# Interface Substitutions in a 76-Residue Minibinder against an L7Ae/L30e-Family Domain

## The starting design and how it sits

The target is a ribosomal protein L7Ae/L30e/S12e/Gadd45 domain-containing protein from the Terrabacteria group, and the sequence shown may be one domain of a longer chain. Proteins of the L7Ae/L30e family are best known for binding RNA.

Target sequence: MNRNKVLGDLGLARRANKLILGEIAAWELMKKGKAILAFLASDAGKNTSKRLVDKSTTYQVRLIRDFTAVELEQAVGLANIKVIALADAQFAQLLIQAIDE

Starting design: SLEKVIIYKRLLRRVLIDLSEVADKIVRAAIKVREDGSDANRRELRKYLREYTSLLKARDYVFRQYKKYVREYLSQ

Predicted starting complex, target first:
Amino acid sequence: MNRNKVLGDLGLARRANKLILGEIAAWELMKKGKAILAFLASDAGKNTSKRLVDKSTTYQVRLIRDFTAVELEQAVGLANIKVIALADAQFAQLLIQAIDE
Amino acid sequence: SLEKVIIYKRLLRRVLIDLSEVADKIVRAAIKVREDGSDANRRELRKYLREYTSLLKARDYVFRQYKKYVREYLSQ
């Protein structure tokens, strides 16, 4: 994984308005079968983490847990970010490339 | 690599399409504000203007990456 590239690509996706932010919005996207990729802060609370892991498993969405809330917040330029999802194929492919490096 | 050229070409196309779509939303939102200058309509217009500005930044970055990888490909 190229961590700096993943964080930079998240910032790009944010500027392109491609990030779905927050647990509820991410879950709705998973239920609709539109979520390609999701991020869960590695230091999210126990209940939030359990719910997101269960949902991502149920809906077969790739879940990335390698980044803290602070790292995610700094990458996207917003506070209180613990869950991020993507539905756009082009931006998800860019992120997956950096994740799989 | 050629793979990166193609990826950034596709990203650039996506962002350019989005810019066109948001530009249409700005026009429609501006018409609403002219007819009814409510706070809700003004907030909607400001939202789309912010989205457009953010997309311009994404476009500039994606185009720089596209040019970079084209030059890299040609220098192999």
């Amino acid at each position: 994984m190229n961590r700096n590239k993943v964080l930079g690509d998240l910032g790009l996706a944010r500027r392109a308005n491609k990030l779905i932010l927050g647990e509820i919005a991410a879950w709705e996207l998973m239920k609709k079968g539109k979520a390609i990729l999701a991020f869960l802060a590695s230091d999210a609370g126990k209940n939030t983490s359990k719910r997101l892991v269960d949902k991502s498993t149920t809906y077969q969405v790739r879940l990335i847990r390698d980044f803290t809330a602070v790292e995610l917040e700094q990458a996207v330029g917003l506070a209180n970010i613990k869950v991020i999802a993507l539905a756009d194929a082009q931006f998800a492919q860019l992120l997956i490339q950096a994740i799989d490096e | 690599s050629l793979e990166k050229v193609i990826i950034y070409k596709r990203l650039l196309r996506r962002v350019l399409i989005d810019l066109s779509e948001v530009a249409d939303k700005i026009v429609r939102a501006a018409i609403k504000v002219r007819e009814d200058g409510s706070d809700a309509n003004r907030r909607e217009l400001r939202k789309y203007l912010r989205e457009y500005t953010s997309l311009l930044k994404a476009r500039d970055y994606v185009f720089r990456q596209y040019k970079k990888y084209v030059r890299e490909y040609l220098s192999q």

Two helices of the binder meet the target. On helix 1, binder Tyr8 and Leu11 lie against target Leu94, and Leu11 also reaches target Gln90 and Phe91. Charged and polar residues surround this patch: binder Glu3 hydrogen-bonds to target Gln97, Lys4 forms a salt bridge with target Glu101, and Asp18 forms one with target Lys18. Arg10 rests on target Gln90, while Arg14 sits near target Lys18, which carries the same charge.

Helix 2 covers the other side. Binder Tyr61 and Val62 lie against target Leu12, Ala58 against target Arg15 and Ala16, Leu55 against Ala16, and Glu51 against Asn17. The side chain of Ser54 hydrogen-bonds to the backbone of target Arg15.

The complexes described here are computer models, and each verdict on binding is computed from them; nothing has been measured. Each trial is compared with the best design so far.

## Helix 1 opposite target Phe91

Trial 1 makes one substitution, Val15Ala, on helix 1. Val15 has only a light contact with target Phe91. The predicted effect is strongly negative, and the starting design remains the best design so far. With Ala15, the model no longer places the binder dependably, so no new contacts can be read. Alanine offers less nonpolar surface to the aromatic ring, which may be why the valine matters more than its light contact suggests.

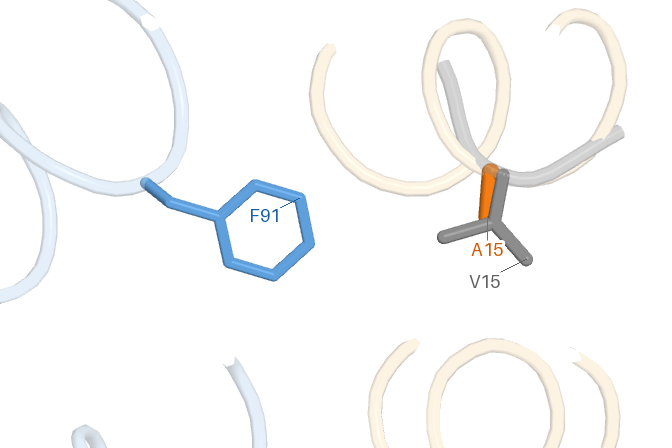
Close-up of Val15Ala, with the variant laid onto the earlier design's pose: the old side chain is gray, the new one orange, and target Phe91 blue. Only one of the repeated predictions is pictured each time, with dashes for its possible hydrogen bonds; only those that persist from model to model count as bonds in the text.

## Position 7 and the facing stretch of helix 2

Trial 2 combines Ile7Leu on helix 1 with Ser54Gly and Leu55Gln on helix 2. Ile7 grazes target Gln93, Leu94 and Gln97; Ser54 holds its hydrogen bond to the backbone of target Arg15; Leu55 lies against target Ala16. The result is a predicted gain, and all three substitutions are carried forward. Leu7 now sits firmly against target Gln93 and Leu94. Gln55 keeps the contact with Ala16 and adds a backbone-to-backbone hydrogen bond with target Arg15, while Gly54 only grazes Arg15. Elsewhere, binder Arg14 gains contact with target Asp88, and Glu3 loses its hydrogen bond to Gln97. The fuller contact of Leu7 with target Leu94 probably helps, but the three changes are not separated.

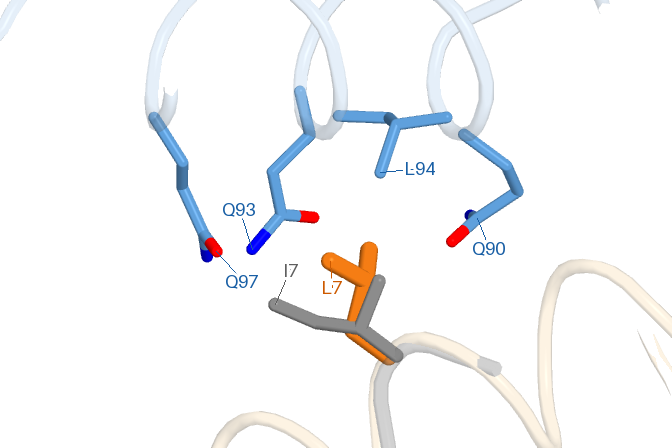
Close-up of Ile7Leu beside target Gln90, Gln93, Leu94 and Gln97.

Trial 3 brings together Leu7Ile, Asp18Tyr and Lys57Trp. Leu7 lies against target Gln93 and Leu94, Asp18 pairs with target Lys18, and Lys57 on helix 2 rests on target Arg15. A large predicted loss follows, and none of the three is kept. The model gives no dependable placement for the variant. Tyrosine cannot supply the negative charge that Asp18 offers to Lys18, which may contribute. Isoleucine at position 7 is the starting residue and was modelled there with a settled pose, so it is a less obvious culprit, though the trial cannot clear it.

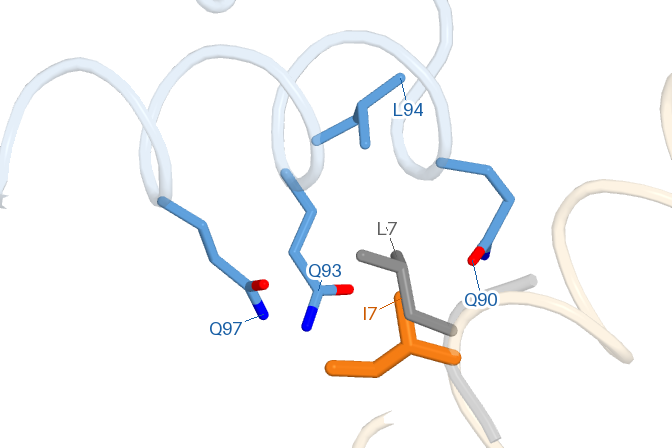
Close-up of Leu7Ile, with the variant laid onto the earlier design's pose, beside target Gln90, Gln93, Leu94 and Gln97.

In trial 4 the substitutions are Leu7Phe, Arg10Asn and Tyr61Phe. Leu7 has the contacts just described, Arg10 brushes target Gln90 and Gln93, and Tyr61 on helix 2 lies against target Leu12. The predicted effect is negative by a wide margin, so the best design so far stands. Once more the binder has no settled position in the model. Phenylalanine is bulkier than leucine and may fit poorly at position 7, but the blame could lie with any of the three.

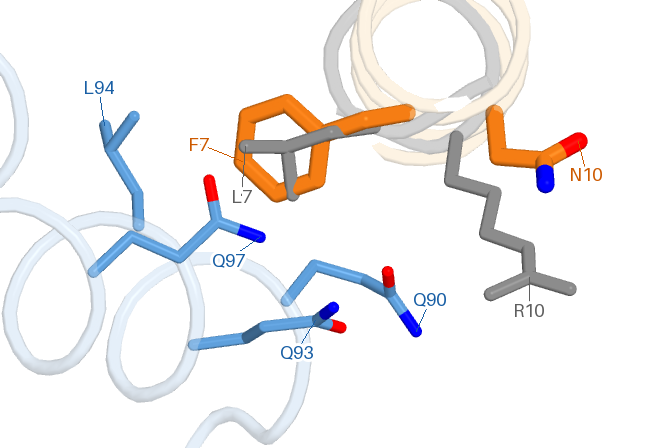
Close-up of Leu7Phe and Arg10Asn, with the variant laid onto the earlier design's pose, beside target Gln90, Gln93, Leu94 and Gln97.

## The charged and nonpolar face of helix 1

Trial 5 tests Arg14Leu alone. Arg14 sits near the like-charged target Lys18 and also lies against target Asp88. Here the predicted loss is large, and Arg14 stays. The binder shifts on the target: Leu14 ends up against target Lys55, while Leu7 loses Gln93 and Leu11 loses both Gln90 and Leu94. Leucine has no positive charge to offer Asp88, a likely reason that the original placement is not held.

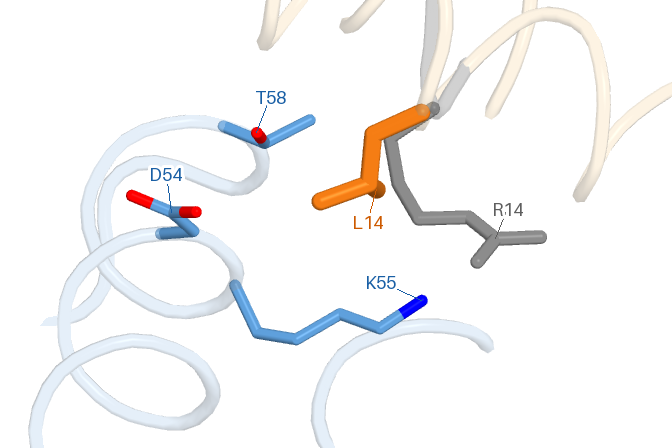
Close-up of Arg14Leu, with the old binder laid onto the new pose, beside target Asp54, Lys55 and Thr58.

Trial 6 joins Leu7Phe and Arg10Lys with Leu11Thr. Leu7 lies against target Gln93 and Leu94, Arg10 touches Gln90 and Gln93 lightly, and Leu11 covers target Gln90, Phe91 and Leu94. The predicted effect is again heavily negative, and the set is dropped. No reliable pose emerges. Threonine is smaller and more polar than leucine, a plausible weakness opposite Phe91 and Leu94, yet the other two changes may share the fault.

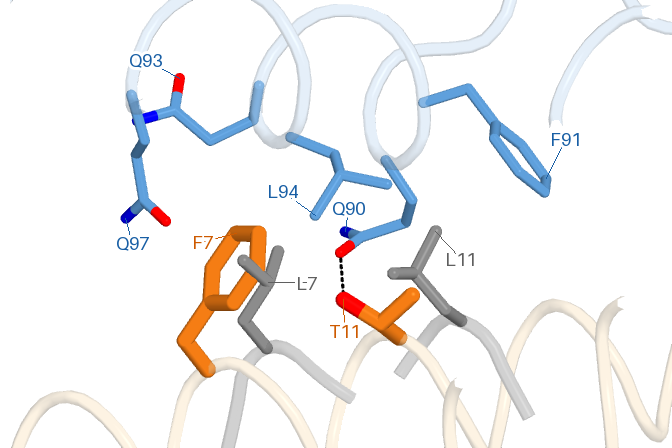
Close-up of Leu7Phe and Leu11Thr beside target Gln90, Phe91, Gln93, Leu94 and Gln97.

Trial 7 consists of Lys4Glu, Arg10Ile and Asp18Glu. Lys4 forms a salt bridge with target Glu101, Arg10 has its light contacts with Gln90 and Gln93, and Asp18 pairs with target Lys18. This combination brings a large predicted loss, leaving the best design so far unchanged. The model cannot settle on a pose. Lys4Glu places a negative charge where a negative target residue was being paired, which is the plainest suspect; Asp18Glu at least preserves its charge. The trial does not isolate either.

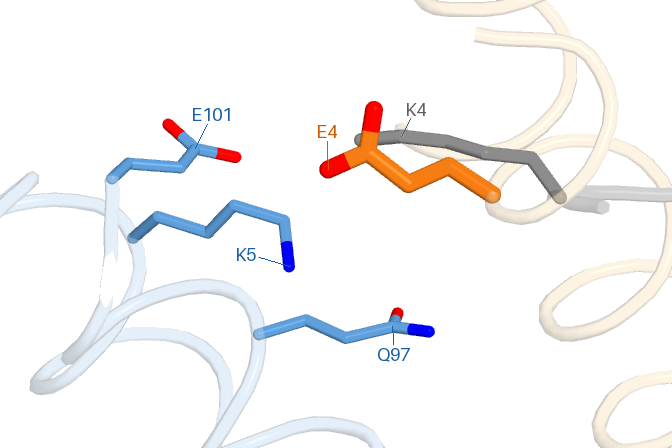
Close-up of Lys4Glu beside target Lys5, Gln97 and Glu101.

## Ala58 on helix 2 and Arg10 on helix 1

Trial 8 changes only helix 2, with Ala58Leu. Ala58 is a small residue lying against target Arg15 and Ala16. The substitution carries a large predicted loss and is not adopted. Its model has no trustworthy placement and therefore no contacts to compare. Leucine is considerably larger than alanine, so crowding against this part of the target is the likely problem.

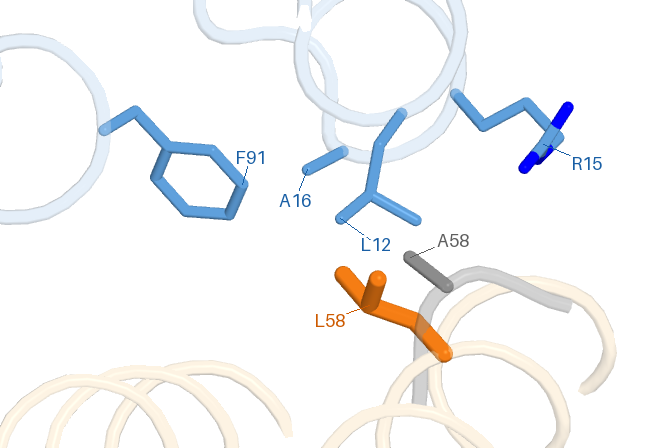
Close-up of Ala58Leu beside target Leu12, Arg15, Ala16 and Phe91.

Trial 9 returns to helix 1 with Arg10His. Arg10 makes light contact with target Gln90 and Gln93. There is a predicted loss, clear but not among the large ones, and arginine is retained. His10 still brushes Gln90 but no longer reaches Gln93. That is a small change in contact, and it does not really explain the result.

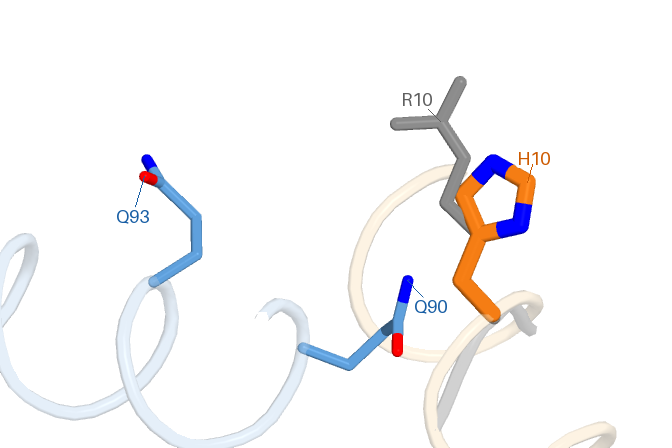
Close-up of Arg10His beside target Gln90 and Gln93.

## Position 51 and target Asn17

Trial 10 is the single substitution Glu51Thr, on helix 2. Glu51 lies against target Asn17 and has no charged partner on the target. The predicted effect is positive, and Thr51 joins the best design so far. Thr51 rests on the same asparagine, so the listed contact does not account for the gain. One possibility is that a smaller, uncharged side chain suits neutral Asn17 better than an unpaired negative charge.

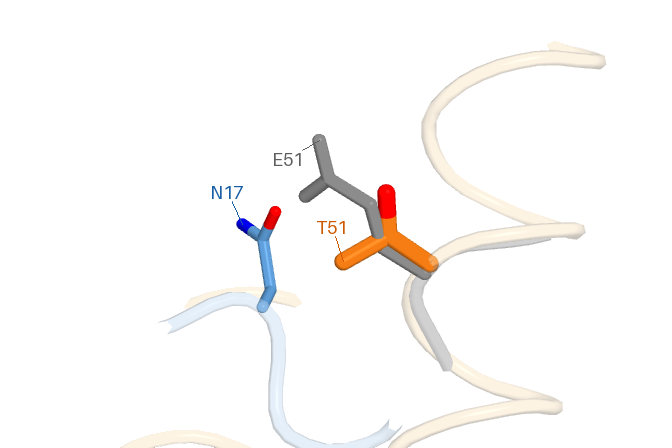
Close-up of Glu51Thr beside target Asn17.

Trial 11 spreads three substitutions over both helices: Leu7Gln, Val15Asp and Ala58Pro. Leu7 lies against target Gln93 and Leu94, Val15 now rests more fully on target Phe91, and Ala58 lies against target Arg15 and Ala16. The predicted loss is large, and the set is abandoned. The binder's position cannot be modelled with any certainty. Aspartate brings charge to an aromatic neighbor, and proline tends to disrupt a helix; either could be enough, and the trial does not say which matters.

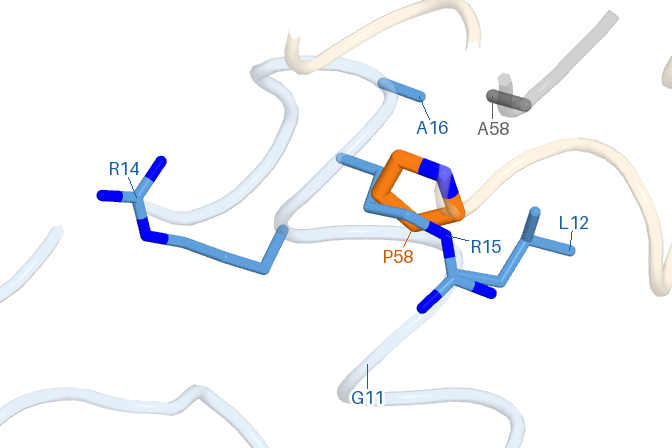
Close-up of Ala58Pro, with the variant laid onto the earlier design's pose, beside target Gly11, Leu12, Arg14, Arg15 and Ala16.

Trial 12 revisits position 51 with Thr51Ser. Thr51 lies against target Asn17. This gives a predicted loss of moderate size, and threonine remains. Ser51 only grazes Asn17 and target Arg15. Serine lacks threonine's methyl group, so it has less surface to rest on the asparagine, which fits the weaker contact.

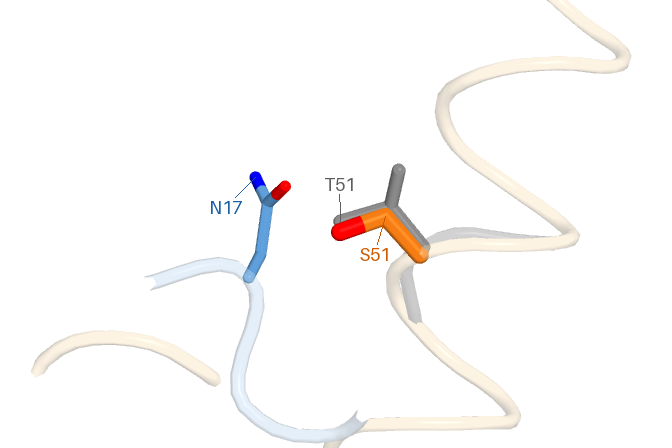
Close-up of Thr51Ser beside target Asn17.

## The center of both helices

In trial 13, helix 1 receives Tyr8Lys, Arg10Glu and Arg14Ile. Tyr8 lies against target Leu94 and Arg10 against target Gln90. Arg14, in the best design so far, forms a salt bridge with target Asp88 and lies along Lys18 despite the like charge. The predicted effect is strongly negative, and all three original residues are kept. No dependable pose is found. Isoleucine cannot pair with Asp88, and lysine puts a charge beside nonpolar Leu94; both are reasonable suspects, neither proven.

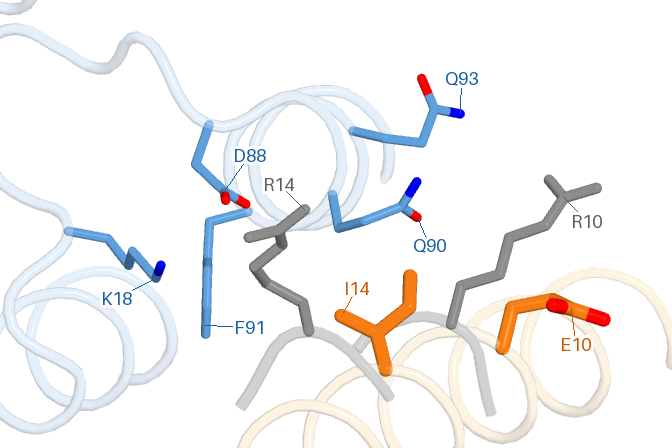
Close-up of Arg14Ile and Arg10Glu beside target Lys18, Asp88, Gln90, Phe91 and Gln93.

Trial 14 alters helix 2 with Gly54Thr, Lys57Asn and Ala58Phe. Gly54 grazes target Arg15, Lys57 rests on the same arginine, and Ala58 lies against Arg15 and Ala16. Another large predicted loss results, and the helix keeps its previous sequence. The binder adopts a different pose, in which Thr54 meets target Gln93, Phe58 meets Gln90 and Leu94, and Asn57 has no lasting contact. Phenylalanine is far larger than alanine and may be what displaces the helix, though it did not change alone.

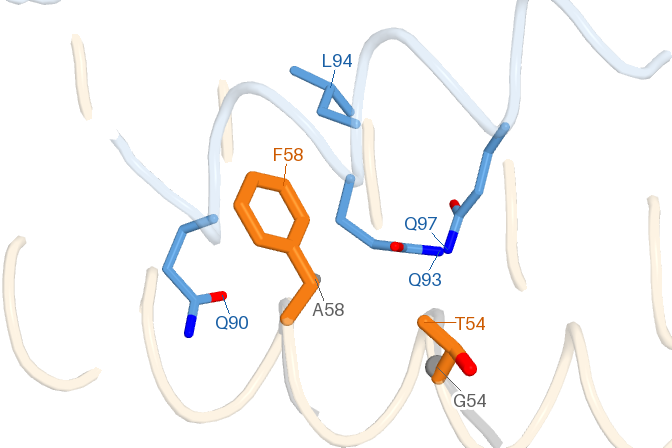
Close-up of Ala58Phe and Gly54Thr, with the old binder laid onto the new pose, beside target Gln90, Gln93, Leu94 and Gln97.

Trial 15 replaces one helix 1 residue, Leu11Trp. Leu11 rests on target Gln90, Phe91 and Leu94. The change produces a large predicted loss, and leucine stays in place. Trp11 leaves the model without a credible placement. Tryptophan is nonpolar enough for these neighbors but much bulkier, so size is the likelier obstacle.

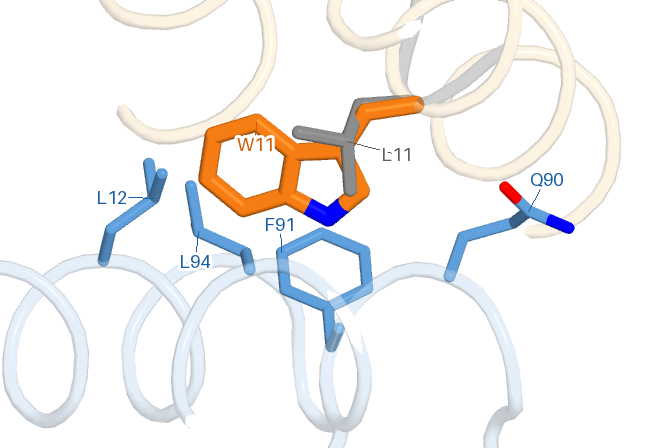
Close-up of Leu11Trp, with the variant laid onto the earlier design's pose, beside target Leu12, Gln90, Phe91 and Leu94.

## Arg10, Leu11 and Arg14 on helix 1

Trial 16 examines Arg10Asn on its own. Arg10 lies against target Gln90. The predicted effect is essentially neutral, and the best design so far keeps its arginine. Asn10 touches Gln90 only lightly, which suggests that the arginine's contact there contributes little.

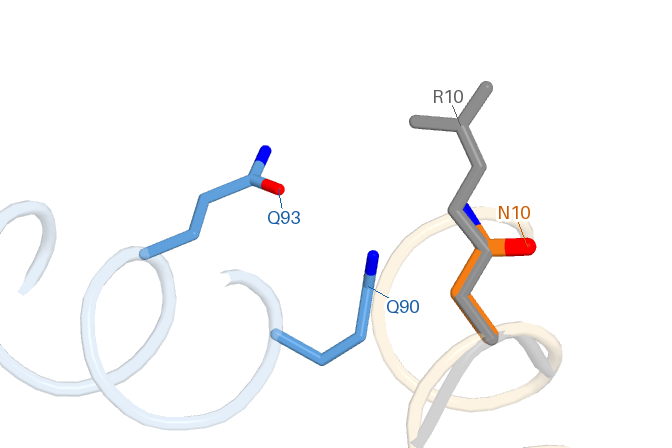
Close-up of Arg10Asn beside target Gln90 and Gln93.

Trial 17 makes Arg10Lys, Leu11Ala and Arg14Lys together. Arg10 lies against Gln90, Leu11 against Gln90, Phe91 and Leu94, and Arg14 pairs with target Asp88 beside Lys18. A large predicted loss is the outcome, and nothing is carried forward. The variant has no settled pose. Both lysines preserve positive charge, whereas alanine gives up much of leucine's nonpolar surface; that makes Leu11Ala the leading suspect, without isolating it.

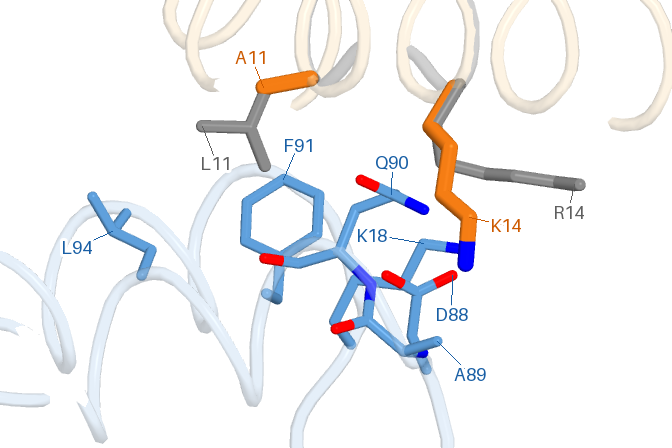
Close-up of Arg14Lys and Leu11Ala, with the variant laid onto the earlier design's pose, beside target Lys18, Asp88, Ala89, Gln90, Phe91 and Leu94.

## The first turns of helix 1

Trial 18 isolates Lys4Glu. Lys4 forms a salt bridge with target Glu101, although like-charged target Lys5 is also close. The predicted effect is negative, and large, so lysine is retained. Glu4 has no steady contact with the target, and the whole binder shifts; Arg14 loses its contact along Lys18, and Lys57 loses target Arg15. Repulsion between Glu4 and Glu101 is a simple explanation.

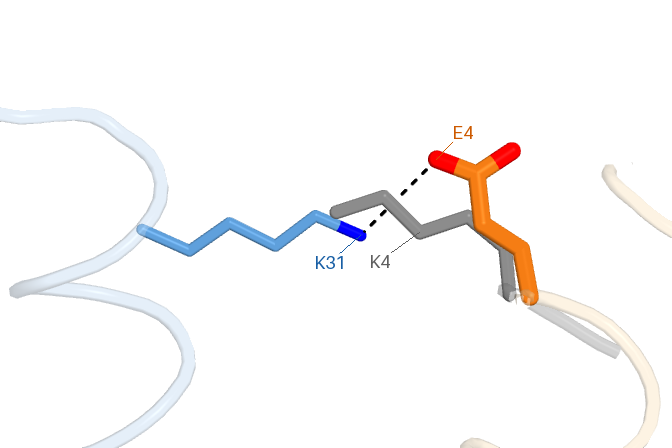
Close-up of Lys4Glu, with the old binder laid onto the new pose, beside target Lys31.

Trial 19 substitutes Leu7Glu. Leu7 lies against target Gln93 and Leu94. The predicted loss is large, and the best design so far is left as it was. No reliable placement is modelled for the variant. A charged side chain is poorly suited to the nonpolar surface of Leu94, the probable cause here.

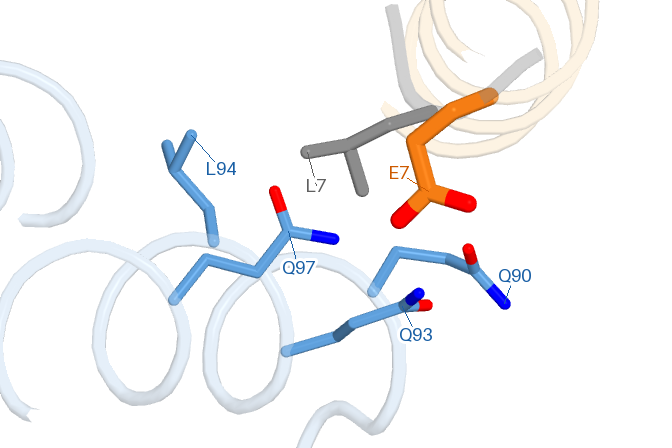
Close-up of Leu7Glu, with the variant laid onto the earlier design's pose, beside target Gln90, Gln93, Leu94 and Gln97.

## The overall best design

The overall best is the design reached in trial 10. It differs from the start by Ile7Leu, Glu51Thr, Ser54Gly and Leu55Gln, and its predicted improvement over the start is large.

Final design: SLEKVILYKRLLRRVLIDLSEVADKIVRAAIKVREDGSDANRRELRKYLRTYTGQLKARDYVFRQYKKYVREYLSQ

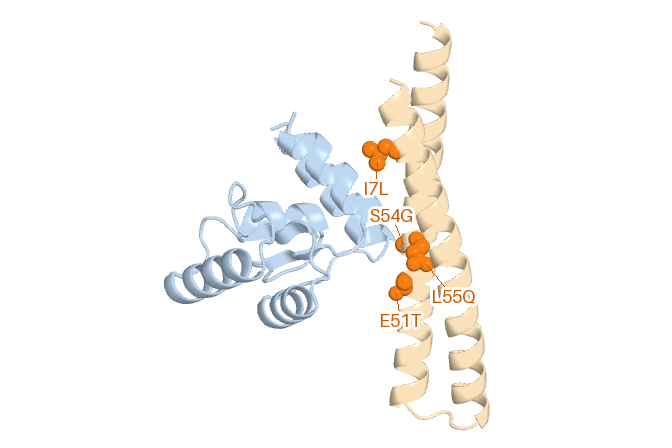
The whole final complex, with the target in pale blue, the binder in pale orange, and the side chains that differ from the start as orange spheres.

## What this target wants from a binder

The predictions favor a nonpolar strip on helix 1 facing target Phe91 and Leu94. Leucine is the best residue found at position 7, where glutamate alone is strongly disfavored. Position 11 also favors leucine: tryptophan alone fares badly, and the smaller alanine and threonine appear only in failing combinations. Valine at position 15 is worth keeping, since even trimming it to alanine carries a large predicted cost.

Charge matters around that strip. Position 4 favors a positive residue opposite target Glu101, and glutamate there should be avoided. Position 14 favors arginine near Asp88; leucine alone is costly, while lysine remains unresolved because it was tried only in company. Asp18 pairs sensibly with target Lys18, but its replacements were never tested alone. Position 10 is more forgiving: asparagine is neutral, though histidine is predicted to be worse.

On helix 2, position 58 favors small alanine against target Arg15 and Ala16. Leucine alone is strongly disfavored, and phenylalanine and proline both appear in failing sets. At position 51, threonine is preferred to glutamate and serine beside Asn17. Gly54 and Gln55 belong to a favorable combination with Leu7, so their separate value is unknown. Tyr8, Lys57 and Tyr61 make useful-looking contacts but were changed only alongside other residues, and Val62, which lies against target Leu12, was never varied. For these positions, keeping the present residue is the cautious choice, not a demonstrated requirement.